# Side-chain swaps in a minibinder against an Aeromonas head-tail connector protein

A lone tryptophan, the only one in the target sequence, marks the site considered here on a head-tail connector protein from Aeromonas. The site comprises helices, loops and a short strand, and the binder is an 86-residue miniprotein. All structures and binding outcomes described here are computational estimates, and none has been measured.

Target sequence: MITLALIKEHLRLNPSDTSEDNIITLYIDAAIDAASHHIGEPVVNDSTMKPSIKAGCLLLIGTLYEARADTTELQRHIVPQTVERLWSAHRQHGVF

Starting binder sequence: SSWKEYARERKERREGNPSMKAYESDQAFAFLIGKPGKDSLLLIYRKDGEMEIYLISKENTEEQVREVLKDIISEKDVEEFIELIN

Predicted complex (target, then binder):
């Protein structure tokens, strides 16, 4: 399961600092949607989440978090190749 | 396909939370995650397999958002998207 507490630990943030909770929640939601799209089936954010899917989500959330300060232009962020490799093992047959 | 069902399911499950809206074209699926007047994410799943993510904040203008979306989804859907993030 991916939680705010886990993301704060992953990013080495102060666990008592809640000032970024809304944006980090947005990143979690985005990562779950990206994984679901790549795999071709809904990913559920609960205790049944497979470790490789979770690892890919954490990496993507880190990428989004690092990019958050540059708002002067809309910048395209392509999902990292490492994340795609972690998720590809779970792809449905026939999903491109 | 399953993406229309997935998008509808995600929207229904997020009632009271950040909104999700899905748009489809011949080239891509585009998903908005966020609330009006707050930071938003635009996820673009291209049908050639590439996925793109844009971070949209209050500092971004409507013209900047239109420029990204104009070649991806219909003009009608771009204007609906703009209304959702305002």

Each trial makes one swap in the working design, the best binder so far. The starting design has no reliably modelled position on the target.

## Ile33→Ser

With Ile33→Ser, the predicted interaction is essentially undisturbed. A small hydroxyl-bearing side chain replaces a hydrophobic one in the binder's second strand, but neither version docks reliably, so contacts cannot be compared. Ile33 stays.

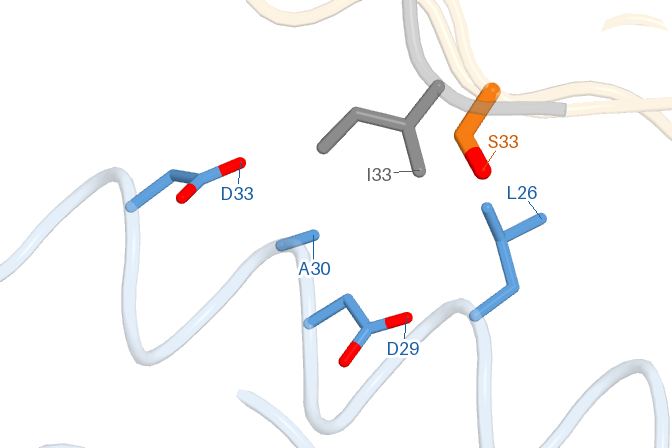
Ile33→Ser, with the old side chain in gray, the new one in orange, and target Leu26, Asp29, Ala30 and Asp33 in blue. The close-ups each come from a single predicted structure, whose polar contacts are dashed; some don't hold up in repeat predictions, and the text doesn't count them.

## Glu59→Asp

Incorporating Glu59→Asp is not expected to alter affinity appreciably. This binder loop residue becomes shorter while keeping its charge, and the binding mode remains unresolved. The swap is not kept.

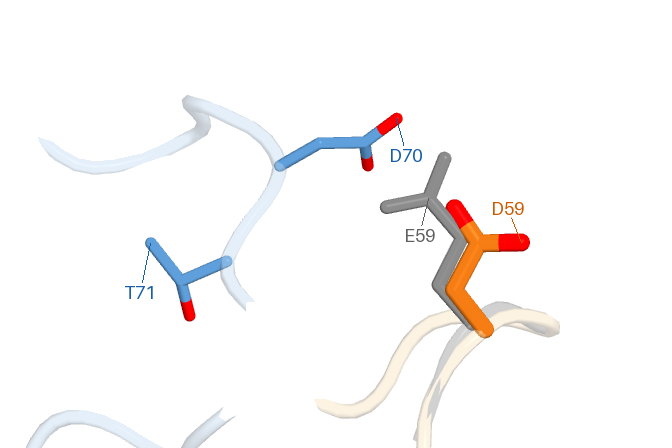
Glu59→Asp, shown with target Asp70 and Thr71.

## Asp39→Val

In the model, the Asp39→Val variant looks like neither a better nor a worse binder than the working design. Trading a loop carboxylate for a branched hydrocarbon still yields no dependable placement, and Asp39 is retained.

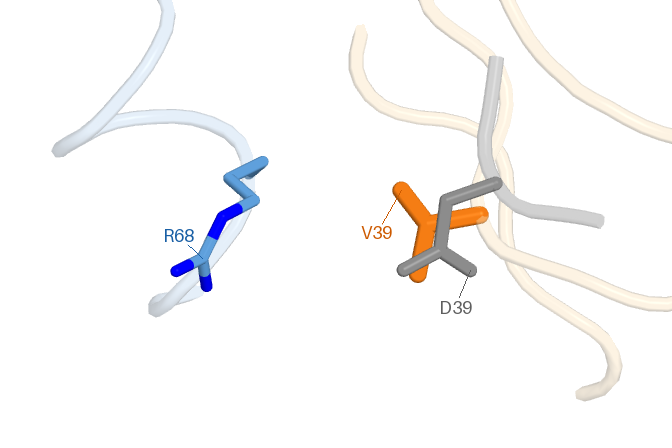
Asp39→Val and target Arg68, with the old binder superposed on the new pose.

## Lys38→Gln

Computationally, the binder carrying Lys38→Gln binds comparably to the working design. Removing a positive charge from the same loop leaves the docking uncertain, so the swap is set aside.

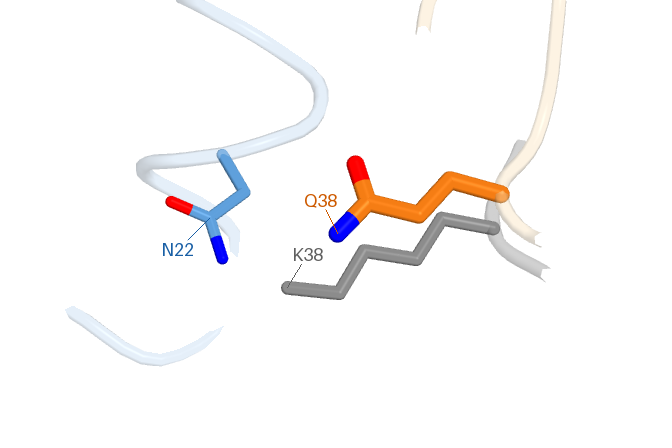
Lys38→Gln, shown with target Asn22.

## Val65→Ile

Val65→Ile leaves the computed interaction about as it was. The extra carbon in the binder's second helix does not settle its position, and the starting sequence remains the working design.

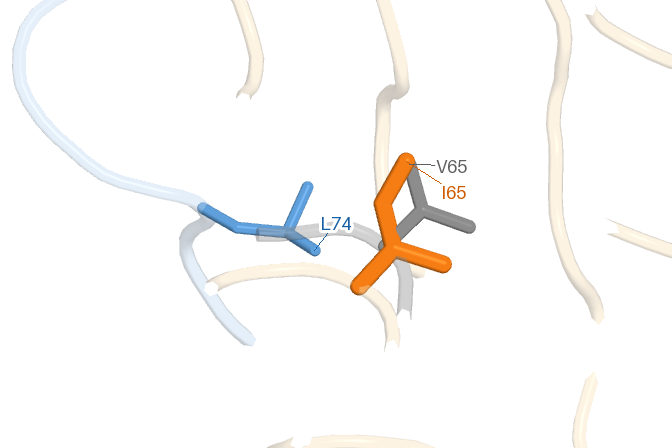
Val65→Ile, shown with target Leu74.

## Leu55→Lys

Incorporating Leu55→Lys is predicted to boost affinity greatly, and the binder now adopts a well-defined pose. Lys55, in its fourth strand, hydrogen bonds to the backbone of target Arg68 and Asp70, while its own backbone pairs with that of target Leu74.

Where a helix gives way to a loop, as the target does here, backbone carbonyls often lack partners. Lysine can reach and donate to them whereas leucine cannot, which plausibly anchors the strand. Lys55 enters the working design.

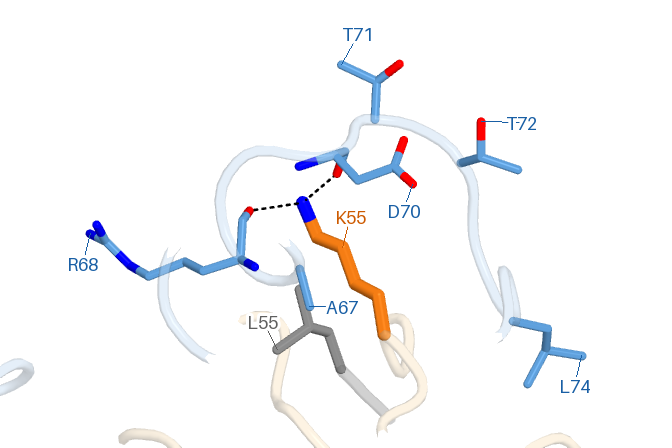
Leu55→Lys and target Ala67, Arg68, Asp70, Thr71, Thr72 and Leu74, with the old binder superposed on the new pose.

## Ile53→Asn

The Ile53→Asn variant is modelled as a far worse binder than the working design. Ile53, also in the fourth strand, rests against target Thr63, Leu64 and Val79 and shares a backbone hydrogen bond with target His77. Asparagine keeps that bond and the Leu64 contact, and hydrogen bonds to Thr63, but loses Val79.

Elsewhere, binder Met20 leaves target Leu26, and binder Arg46 approaches the like-charged target Arg76. The new hydrogen bond probably cannot repay the cost of burying an amide in a largely nonpolar patch. Ile53 stays.

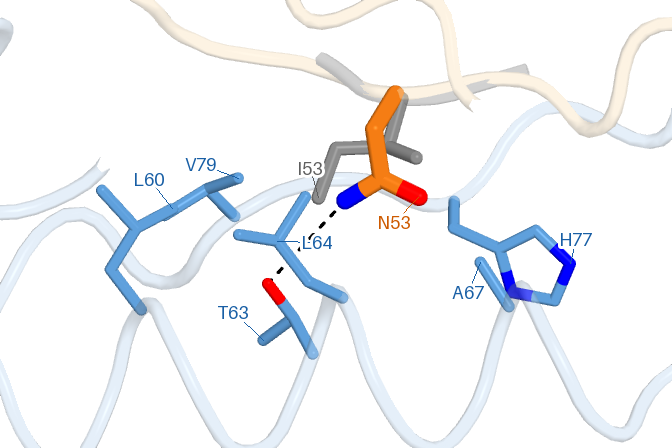
Ile53→Asn, shown with target Leu60, Thr63, Leu64, Ala67, His77 and Val79.

## Arg10→Glu

Computationally, the binder carrying Arg10→Glu binds much less favorably than the working design. Arg10, in the first helix, lies against target Asp33, forms a salt bridge with it, and hydrogen bonds to the backbone of target Asp29. Glutamate instead puts a negative charge beside Asp33.

The pose shifts, probably through repulsion. Binder Tyr6 moves from target Pro42 to His37, and binder Leu41 replaces Ser19 and Met20 against target Leu26. The swap is discarded.

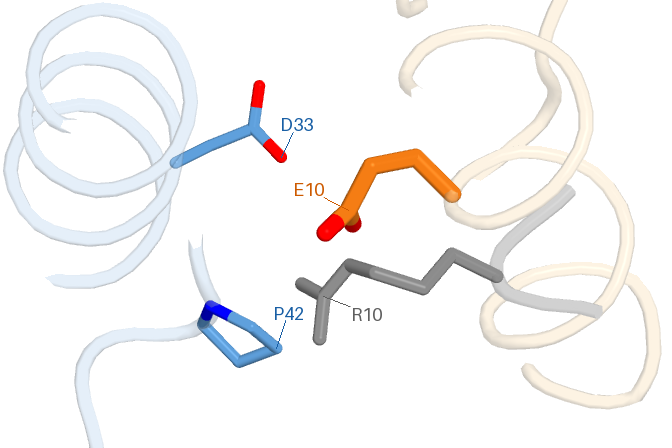
Arg10→Glu and target Asp33 and Pro42, with the old binder superposed on the new pose.

## Gln64→Asp

With Gln64→Asp, the predicted interaction is little changed. Gln64, in the second helix, hydrogen bonds to target Glu73 and touches target Leu74. Aspartate keeps the Leu74 contact but replaces the hydrogen bond with a close approach of like charges.

New contacts from binder Met20 to target Asp29 and from binder Glu67 to target Leu74 may offset that cost. The working design keeps Gln64.

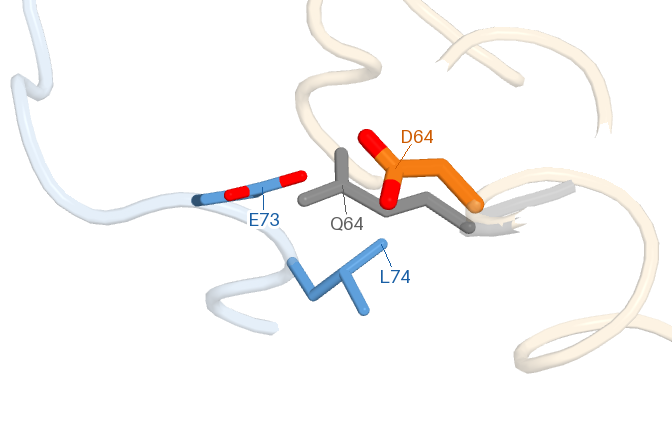
Gln64→Asp, shown with target Glu73 and Leu74.

## Tyr45→Gln

Incorporating Tyr45→Gln is expected to raise affinity. In the third strand, Tyr45 lies against target His37 and His38 and hydrogen bonds to the latter. Glutamine instead contacts target Ala34 and His37, hydrogen bonding to the Ala34 backbone and to His37.

Binder Glu24 also gains a hydrogen bond to target His37, and binder Met51 reaches target Leu60. The slimmer, flexible amide may suit this polar stretch of helix and allow a closer fit nearby. Gln45 is carried forward.

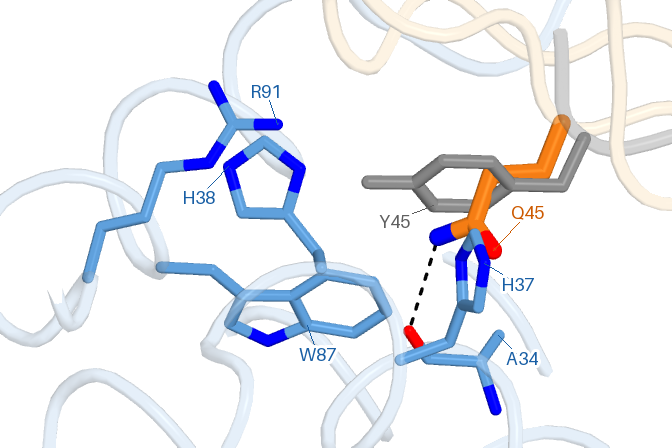
Tyr45→Gln, shown with target Ala34, His37, His38, Trp87 and Arg91.

## Asn60→Thr

The Asn60→Thr variant looks, by prediction, like a worse binder than the working design. Asn60 sits in a loop with no persistent target contact, whereas threonine touches target Leu74 and hydrogen bonds through its backbone to target Glu73.

However, the hydrogen bonds from binder Gln64 to target Glu73 and from binder Glu24 to target His37 disappear. Together these losses may outweigh the local gain. Asn60 stays.

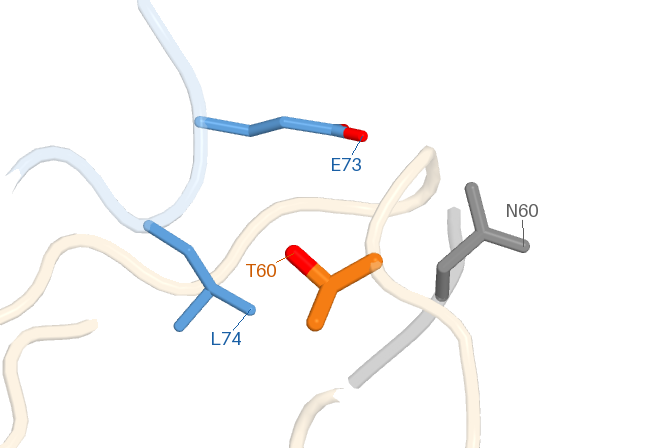
Asn60→Thr and target Glu73 and Leu74, with the old binder superposed on the new pose.

## Leu41→His

Computationally, the binder carrying Leu41→His binds unfavorably compared with the working design. Leu41, in the third strand, nestles among target Tyr27, Leu64, Ala67 and Arg68. Histidine keeps all but Arg68 and adds hydrogen bonds to the backbone of Leu64 and Ala67.

Binder Glu24, Tyr54 and Lys55 gain contacts, but binder Ile33, Met51 and Ile53 lose theirs with target Tyr27, Leu60 and Ala67, respectively. The polar ring appears to loosen the surrounding hydrophobic packing, and Leu41 is retained.

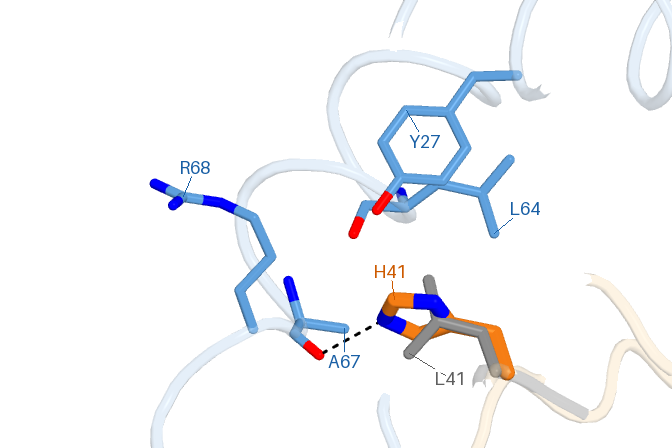
Leu41→His, shown with target Tyr27, Leu64, Ala67 and Arg68.

## Ile53→Glu

Due to Ile53→Glu, the predicted interaction is severely undermined. In the working design, Ile53 contacts target Thr63, Leu64, Ala67 and Val79, while the variant can no longer be placed reliably. As with asparagine, the likely cause is a polar group forced onto a nonpolar surface, here with the added cost of burying a charge. The swap is rejected.

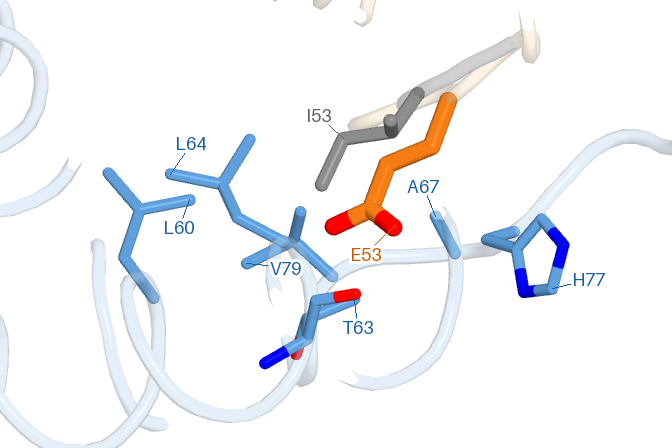
Ile53→Glu and target Leu60, Thr63, Leu64, Ala67, His77 and Val79, with the variant superposed on the earlier design's pose.

## Ile33→Leu

Incorporating Ile33→Leu is predicted to boost affinity. From the second strand, isoleucine contacts target Leu26, Tyr27 and Ala30, and leucine preserves these while also reaching target Leu64. Moving the branch point outward seems to fill the space between the target helices better without adding polarity. Leu33 joins the working design.

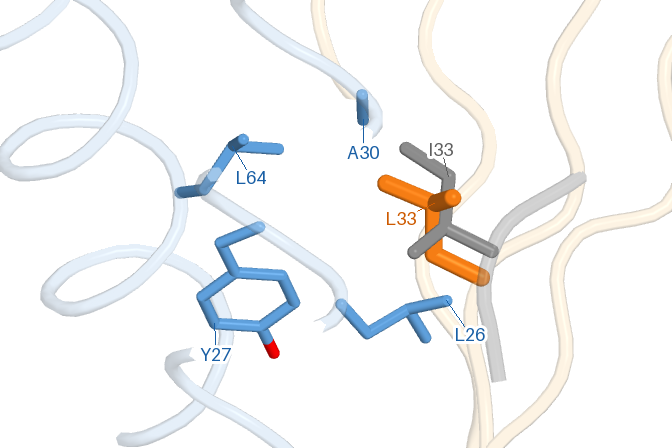
Ile33→Leu, shown with target Leu26, Tyr27, Ala30 and Leu64.

## Asp48→Thr

The Asp48→Thr variant is modelled as neither a better nor a worse binder than the working design. This loop aspartate only grazes target His38 and Glu84, and threonine makes no lasting contact. Binder Glu50 comes near the like-charged target Glu84 without evident penalty. The position seems peripheral, and Asp48 stays.

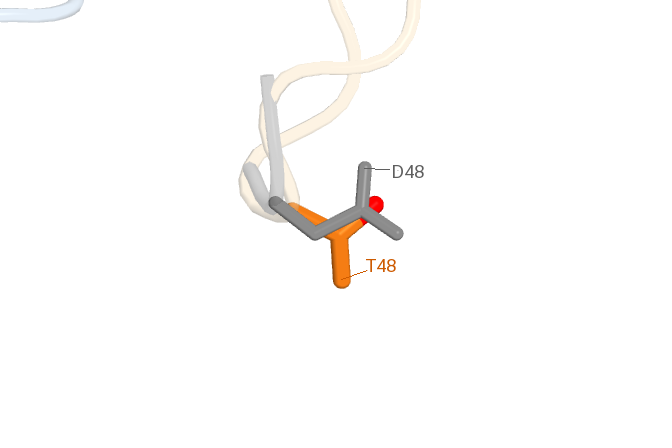
Asp48→Thr, with no target residue near enough to be drawn.

## Phe31→Trp

Computationally, the binder carrying Phe31→Trp binds far less favorably than the working design. Phe31, in the second strand, rests on target Asp33. Tryptophan keeps that contact, hydrogen bonds to Asp33 and extends to target Ala34 and His37, while binder Trp3 also meets His37.

These added contacts do not explain the decline, although the larger ring may be hard to accommodate. Phe31 is retained.

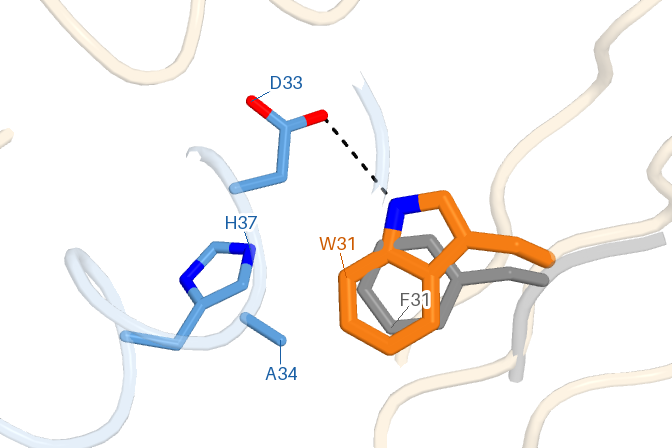
Phe31→Trp, shown with target Asp33, Ala34 and His37.

## Ile33→Leu + Tyr45→Gln + Leu55→Lys

The best design overall combines these three swaps. It has a confidently modelled interface and is predicted to bind far better than the starting design.

Final binder sequence: SSWKEYARERKERREGNPSMKAYESDQAFAFLLGKPGKDSLLLIQRKDGEMEIYKISKENTEEQVREVLKDIISEKDVEEFIELIN

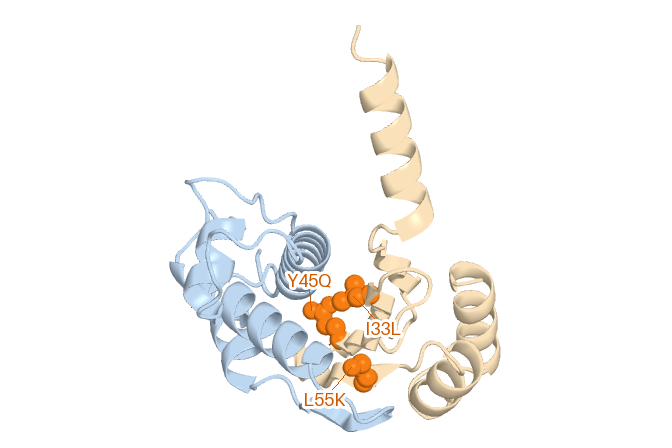
The final complex, with the target in pale blue, the binder in pale orange, and the side chains that differ from the start as orange spheres.

The predictions favor a binder strand that pairs with the target's own, joining the backbones of binder Met51, Ile53 and Lys55 to target Val79, His77 and Leu74. At binder position 55, they favor a long hydrogen-bond donor able to reach the backbone of target Arg68 and Asp70.

Beside this pairing, they favor nonpolar side chains. Binder Leu33, Leu41 and Ile53 converge on target Leu64, while binder Leu43 and Met51 cover target Leu60, with Met51 extending to target Trp87. Along the more polar helical stretch, the preferred binder residues are glutamine at position 45, facing target Ala34 and His37, and phenylalanine at position 31, facing target Asp33. Arginine is strongly preferred to glutamate at binder position 10, although its salt bridge is not among the final design's contacts.

The predictions argue against polar or charged groups at binder positions 41 and 53, a negative charge near target Asp33, and a bulkier ring at binder position 31, even where such a swap offers a new hydrogen bond.